The starting design is a 73-residue minibinder with three helices, modelled against the copper resistance protein CopC from Acidisoma. Its second and third helices do most of the touching, lying across a patch of target loops and strands.

Target sequence: MTIRIAAAAFAATLAFSTGAFAHAYPQTESPAKGSTIATAPTTLWIEFDDELEPAFTGMTVTDSMGMRMDSGKATVSSTDAHHLSIGLKPLAAGTYTVTWHATDTDTHKTHGSYTFTITQ

Starting design: SPSLTEERRAEFLAAAKELLKVLQSFPNPSPNILELIEFMKGILADPNLDVEQYDPKHIRAYAERIKRKIAAQ

Predicted starting complex, target first:
């Protein structure tokens, strides 16, 4: 590792190189991250790579104008603690932003966002 | 209704304050616990927080799990 990588990436490497400490991140999504789809879904879900703590795990879906297009409450499945889902209002053609935050069972917090696009 | 929204907000705030109190009782909090304390302070101070996305029962259950972690130290 170069000195430049060690100086700037050292903090990132420390946060990122500890393989024994898992953080919950999306593994698969429906609609998939960055996808373009023809049929508007009525439900959005994310399958995380770690078990979720329901208390402070959630997501929102907004249209290109910033309007909320989800039903307001995401659910961690009672039979699969990796599965987070939310109902959707009717979606028109356009690009939508999914903003998510997760807490795993070891109190680690993660967050992120991605988009999907609907053609009609 | 306005009364249902106000009731849900009050229930959220009570559960969130209970959790924060439990978190602050750690004698030697880990970095994760310290981060969660700051997160809880942030959401409790946010006048624009959408409380409808949270379930107070899940928050109270989390507080109980945390209490058990403290007792096990």

Binder residues L19, F39, M40, I43, Y54, I59 and Y62 surround the target's F56. Nearby, binder N32, I33 and K69 meet the target stretch from T105 to H108, while binder R65 forms a salt bridge with target E53. All structures here, and all verdicts on whether binding rises, falls or holds, are computed rather than measured.

## Mutant 1: Q53D

Binder Q53, in a loop, only grazes target K73. How does binding shift, if at all, with Q53D?

Prediction: It doesn't shift appreciably, so the starting design stays. The mutant cannot be placed reliably on the target, leaving the aspartate's contacts unknown.

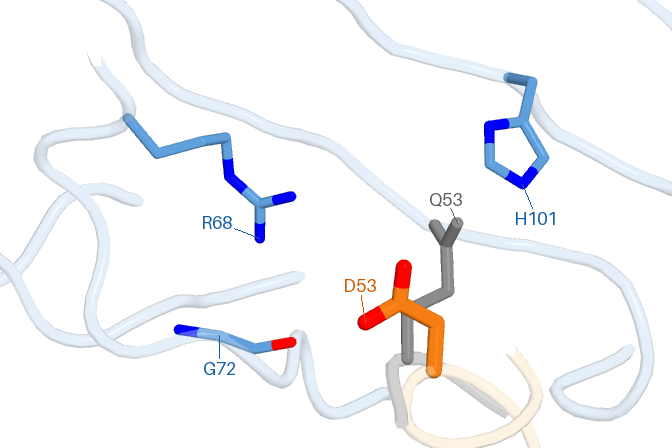
Q53D, with the old side chain in gray, the new one in orange and target residues R68, G72 and H101 in blue. Each close-up shows one of several predicted models, with close polar atoms joined by dashes; a bond that most other predictions lack is treated as absent in the text.

## Mutant 2: N32L

Binder N32, in helix 2, hydrogen bonds to the backbone of target D106 and to H108, against which it also rests. Does N32L weaken the interaction?

Prediction: No, the interaction is essentially unaffected, and the mutation is not kept. No dependable structure emerges, but the result suggests that the asparagine's hydrogen bonds are dispensable.

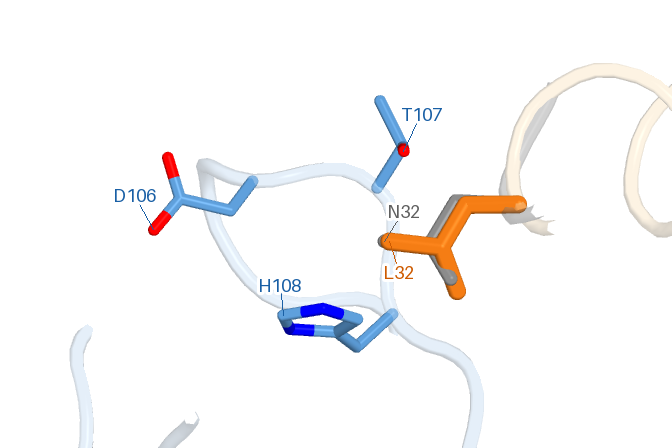
N32L overlaid on the earlier pose, with target D106, T107 and H108.

## Mutant 3: H58E

Binder H58, in helix 3, lies against target P54 and A55. Claim: H58E makes a better binder than the best design so far. Agree or disagree?

Prediction: Agree, it is expected to bind better, and H58E is carried forward. Glutamate keeps both contacts and adds a salt bridge to target K73. Pairing with that positive charge probably explains the gain.

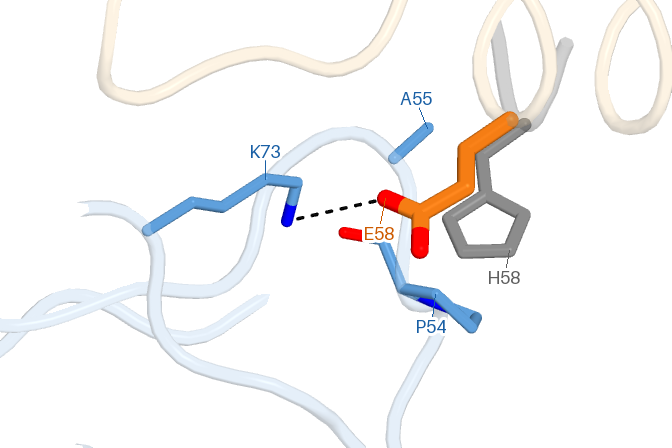
H58E beside target P54, A55 and K73.

## Mutant 4: L19I, F39A, E58D

Binder L19 in helix 1 and F39 in helix 2 both touch target F56, and F39 also meets K109. Binder E58 contacts target P54, A55 and K73. What would you expect L19I, F39A and E58D together to do to binding?

Prediction: Probably weaken it greatly, so none is kept. With no trustworthy pose, the cause is uncertain. Alanine removes an aromatic ring and aspartate may be too short to reach target K73, but the three effects cannot be separated.

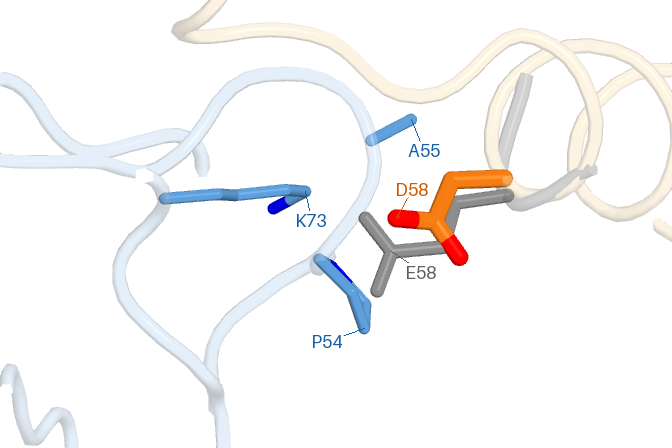
E58D overlaid on the earlier pose, with target P54, A55 and K73.

## Mutant 5: A16G, Q53E, Y62F

Binder A16, in helix 1, has no lasting target contact, and Q53 now brushes target T60, K73 and H101. Binder Y62, in helix 3, sits against target E53, A55, F56 and T107. What is the binding consequence of combining A16G, Q53E and Y62F?

Prediction: Enhanced binding, and all three are carried forward. G16 stays out of contact, the binder's new E53 forms a salt bridge with target R68, and F62 keeps the tyrosine's partners. Binder N32 loses its bond to target D106, and binder F39 leaves target K109. The new charge pair or the less polar ring could be responsible, though neither is tested alone.

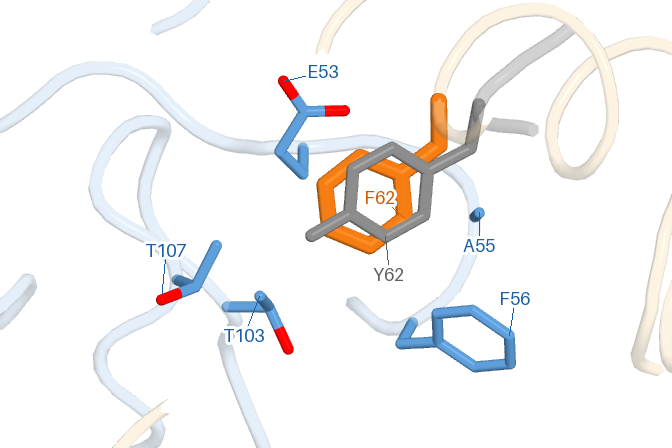
Y62F among target E53, A55, F56, T103 and T107.

## Mutant 6: R65K

Binder R65, in helix 3, leans on target E53 and pairs with its charge. Is R65K likely to gain or lose affinity?

Prediction: Likely neither; affinity probably holds, and arginine stays. Lysine preserves the salt bridge, and binder F39 regains target K109. Either positive side chain seems to serve here.

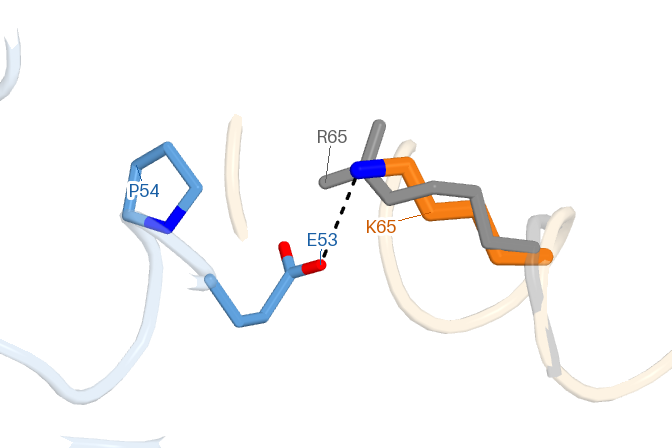
R65K near target E53 and P54.

## Mutant 7: L36F

Binder L36, in helix 2, scarcely reaches target K109. Which way, if any, does binding shift with L36F?

Prediction: It shifts upward, and L36F joins the design. The ring settles against target F56, T103, T107 and K109, plausibly covering surface that leucine leaves open. The backbone of binder N32 gains a hydrogen bond to target T107, and binder F39 meets K109 again. Binder F62 loses target A55, and binder E53 loses its bridge to target R68, which suggests that this pair is not essential.

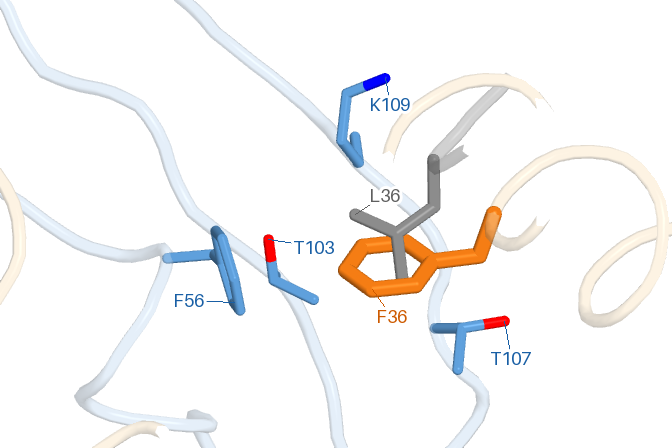
L36F with target F56, T103, T107 and K109.

## Mutant 8: L4E

Binder L4, early in helix 1, makes no consistent contact with the target. Does L4E weaken the interaction?

Prediction: No, it is essentially unaffected, and leucine stays. Glutamate finds no partner either, presumably because the position is too far from the interface for its charge to matter.

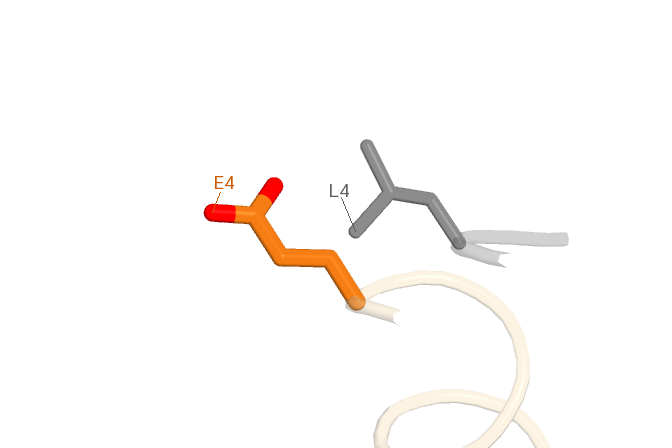
L4E, with no target residue near enough to be drawn.

## Mutant 9: L19M

Binder L19 rests on target F56. Claim: the L19M mutant binds better than the best design so far. Agree or disagree?

Prediction: Disagree; it is about equal and is not adopted. Methionine only skims F56. Elsewhere, binder F62 picks up target T103, and binder N32 trades its backbone bond to target T107 for other hydrogen bonds to T107 and the D106 backbone. These small changes may cancel out.

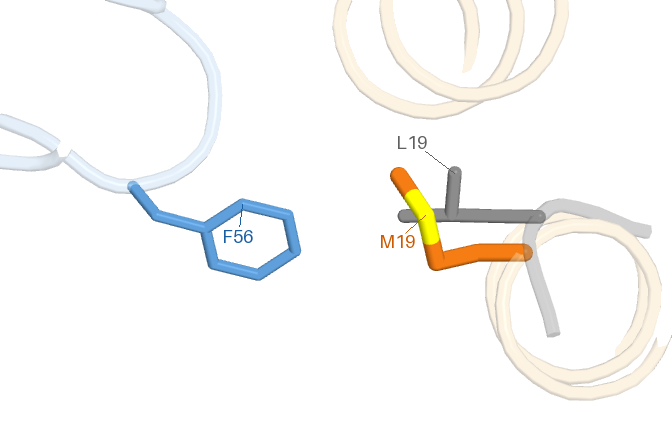
L19M next to target F56.

## Mutant 10: N32A, I66L

Binder N32 bonds through its backbone to target T107, and both touches and hydrogen bonds to H108. Binder I66, in helix 3, has no stable target contact. What would you expect from N32A with I66L?

Prediction: Probably stronger binding, and both are carried forward. A32 gives up the hydrogen bond to H108 but keeps the other contacts, while L66 lightly touches target T105 and T107. Binder I33 adds its own backbone bond to T107. Helix 2 may be seating more snugly, though neither mutation can be credited alone.

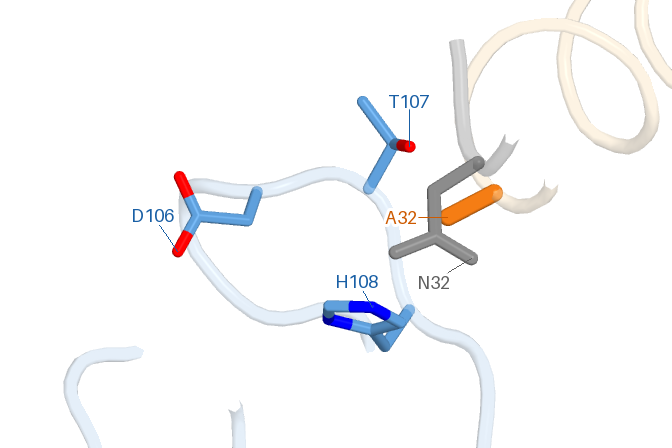
N32A beside target D106, T107 and H108.

## Mutant 11: L23M, F39P, E58N

Binder L23, in helix 1, just reaches target T107. Binder F39 lies on target F56 and K109, and binder E58 touches target P54 and A55 while pairing with K73. How would you sum up the effect of L23M, F39P and E58N?

Prediction: Greatly reduced binding, so the set is dropped. M23 loses steady contact, P39 only grazes K109, and N58 keeps its packing without the salt bridge. Binder A32 gains some contact with T107. Losing both a ring and a charge pair probably hurts, and proline may also distort helix 2.

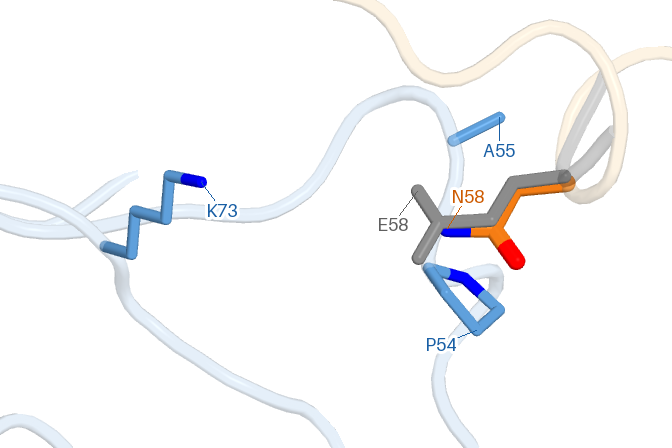
E58N with target P54, A55 and K73.

## Mutant 12: F39S, R65K

Binder F39 covers target F56 and K109, and binder R65 pairs with target E53. Is a mutant with F39S and R65K likely to gain or lose affinity?

Prediction: Likely to lose affinity, and neither mutation is kept. S39 hydrogen bonds to K109 but abandons F56, K65 retains the salt bridge, and binder I33 loses its backbone bond to target T107. Since R65K alone is neutral in an earlier design, the missing ring is the likelier cause.

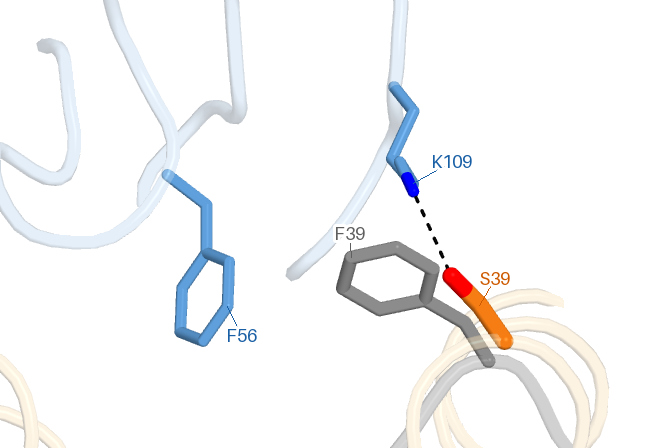
F39S near target F56 and K109.

## Mutant 13: A32S, F36Q, M40V

In the binder's second helix, A32 meets target T107 and H108, F36 spans target F56, T103, T107 and K109, and M40 touches F56. How does binding shift, if at all, with A32S, F36Q and M40V?

Prediction: It doesn't shift appreciably, so the best design so far stands. S32 hydrogen bonds to T107 and the backbone of target D106, and rests on T107 and H108. Q36 still touches F56 and hydrogen bonds to K109, while V40 keeps F56. Binder I43 and F62 regain target F56 and A55 respectively, but binder I33 loses its backbone bond to T107. The added contacts may offset the lost ring.

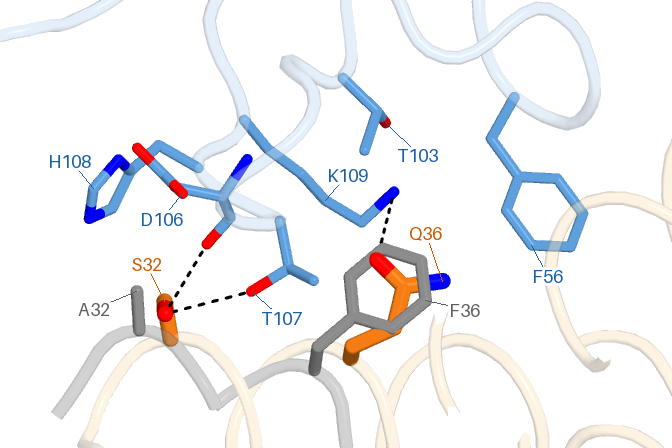
F36Q and A32S among target F56, T103, D106, T107, H108 and K109.

## Mutant 14: L23R

Binder L23 makes only glancing contact with target T107. Claim: L23R improves on the best design so far. Agree or disagree?

Prediction: Disagree; it is expected to bind far worse and is discarded. Arginine presses on T107 and hydrogen bonds to it, but binder A32 and I33 both lose their backbone bonds to that residue, and I33 no longer lies against it. The long, charged side chain appears to displace more than it supplies.

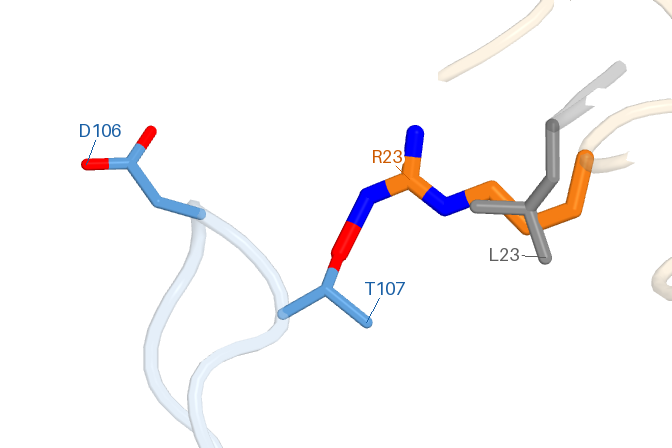
L23R beside target D106 and T107.

## Mutant 15: F36K, F39M, E58Q

Binder F36 and F39 share target F56 and K109, with F36 also reaching T103 and T107. Binder E58 meets target P54, A55 and K73. What should F36K, F39M and E58Q do to the strength of binding?

Prediction: Probably weaken it severely, and all three are rejected. No reliable pose is available to explain why. Two rings and a negative charge disappear together, and the new lysine might be repelled by target K109.

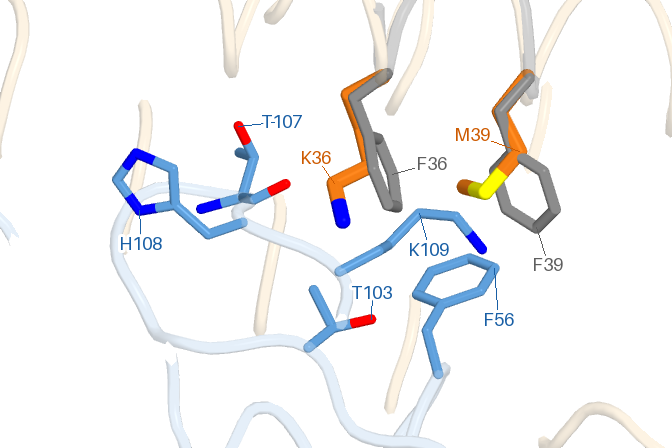
F36K and F39M overlaid on the earlier pose, with target F56, T103, T107, H108 and K109.

## Mutant 16: K69T

Binder K69, in helix 3, hydrogen bonds to the backbone of target T105 and forms a salt bridge with D106. What does K69T mean for binding?

Prediction: Reduced binding, so lysine stays. T69 makes no sustained target contact, most likely because a short, neutral side chain can neither reach the loop nor pair with its charge.

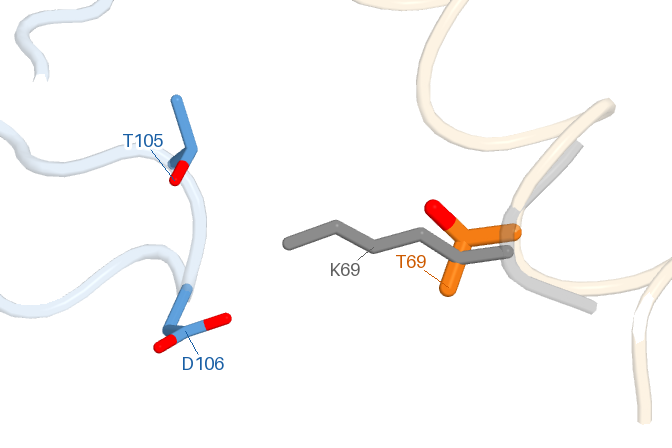
K69T near target T105 and D106.

## What the target wants

The best design overall is mutant 10, carrying A16G, N32A, L36F, Q53E, H58E, Y62F and I66L. It is predicted to bind far better than the starting design, with a confidently modelled interface.

Final design: SPSLTEERRAEFLAAGKELLKVLQSFPNPSPAILEFIEFMKGILADPNLDVEEYDPKEIRAFAERLKRKIAAQ

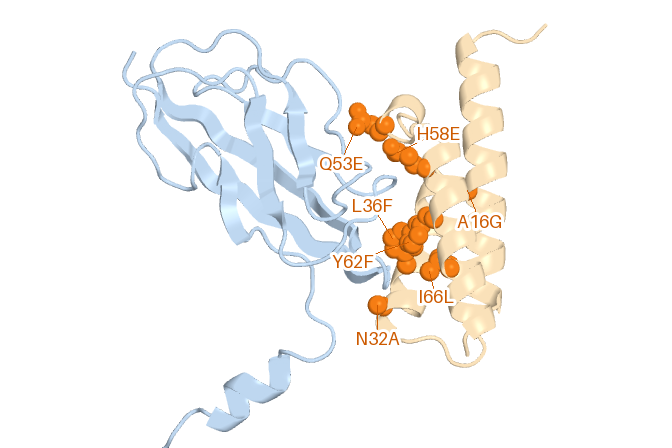
The final complex, with the target in pale blue, the binder in pale orange and side chains that differ from the start as orange spheres.

The predictions favor a largely nonpolar pocket around target F56, built from binder L19, F36, F39, M40, Y54, I59 and F62. Phenylalanine outdoes leucine at binder position 36, although glutamine is tolerated alongside other changes. Every mutant replacing F39 fares worse, always with other mutations present, so that ring looks worth keeping.

They also favor backbone hydrogen bonds from binder A32 and I33 to target T107, with no polar side chain required at position 32. Around the pocket, they favor complementary charges: binder glutamate at 58 for target K73, arginine or lysine at 65 for target E53, and lysine at 69 for target D106.

The binder changes they argue against are arginine at 23, a short neutral residue at 69, and a small residue or proline at 39. Less certainly, because the evidence comes only from triple mutants, they also discourage lysine at 36 and giving up the glutamate at 58.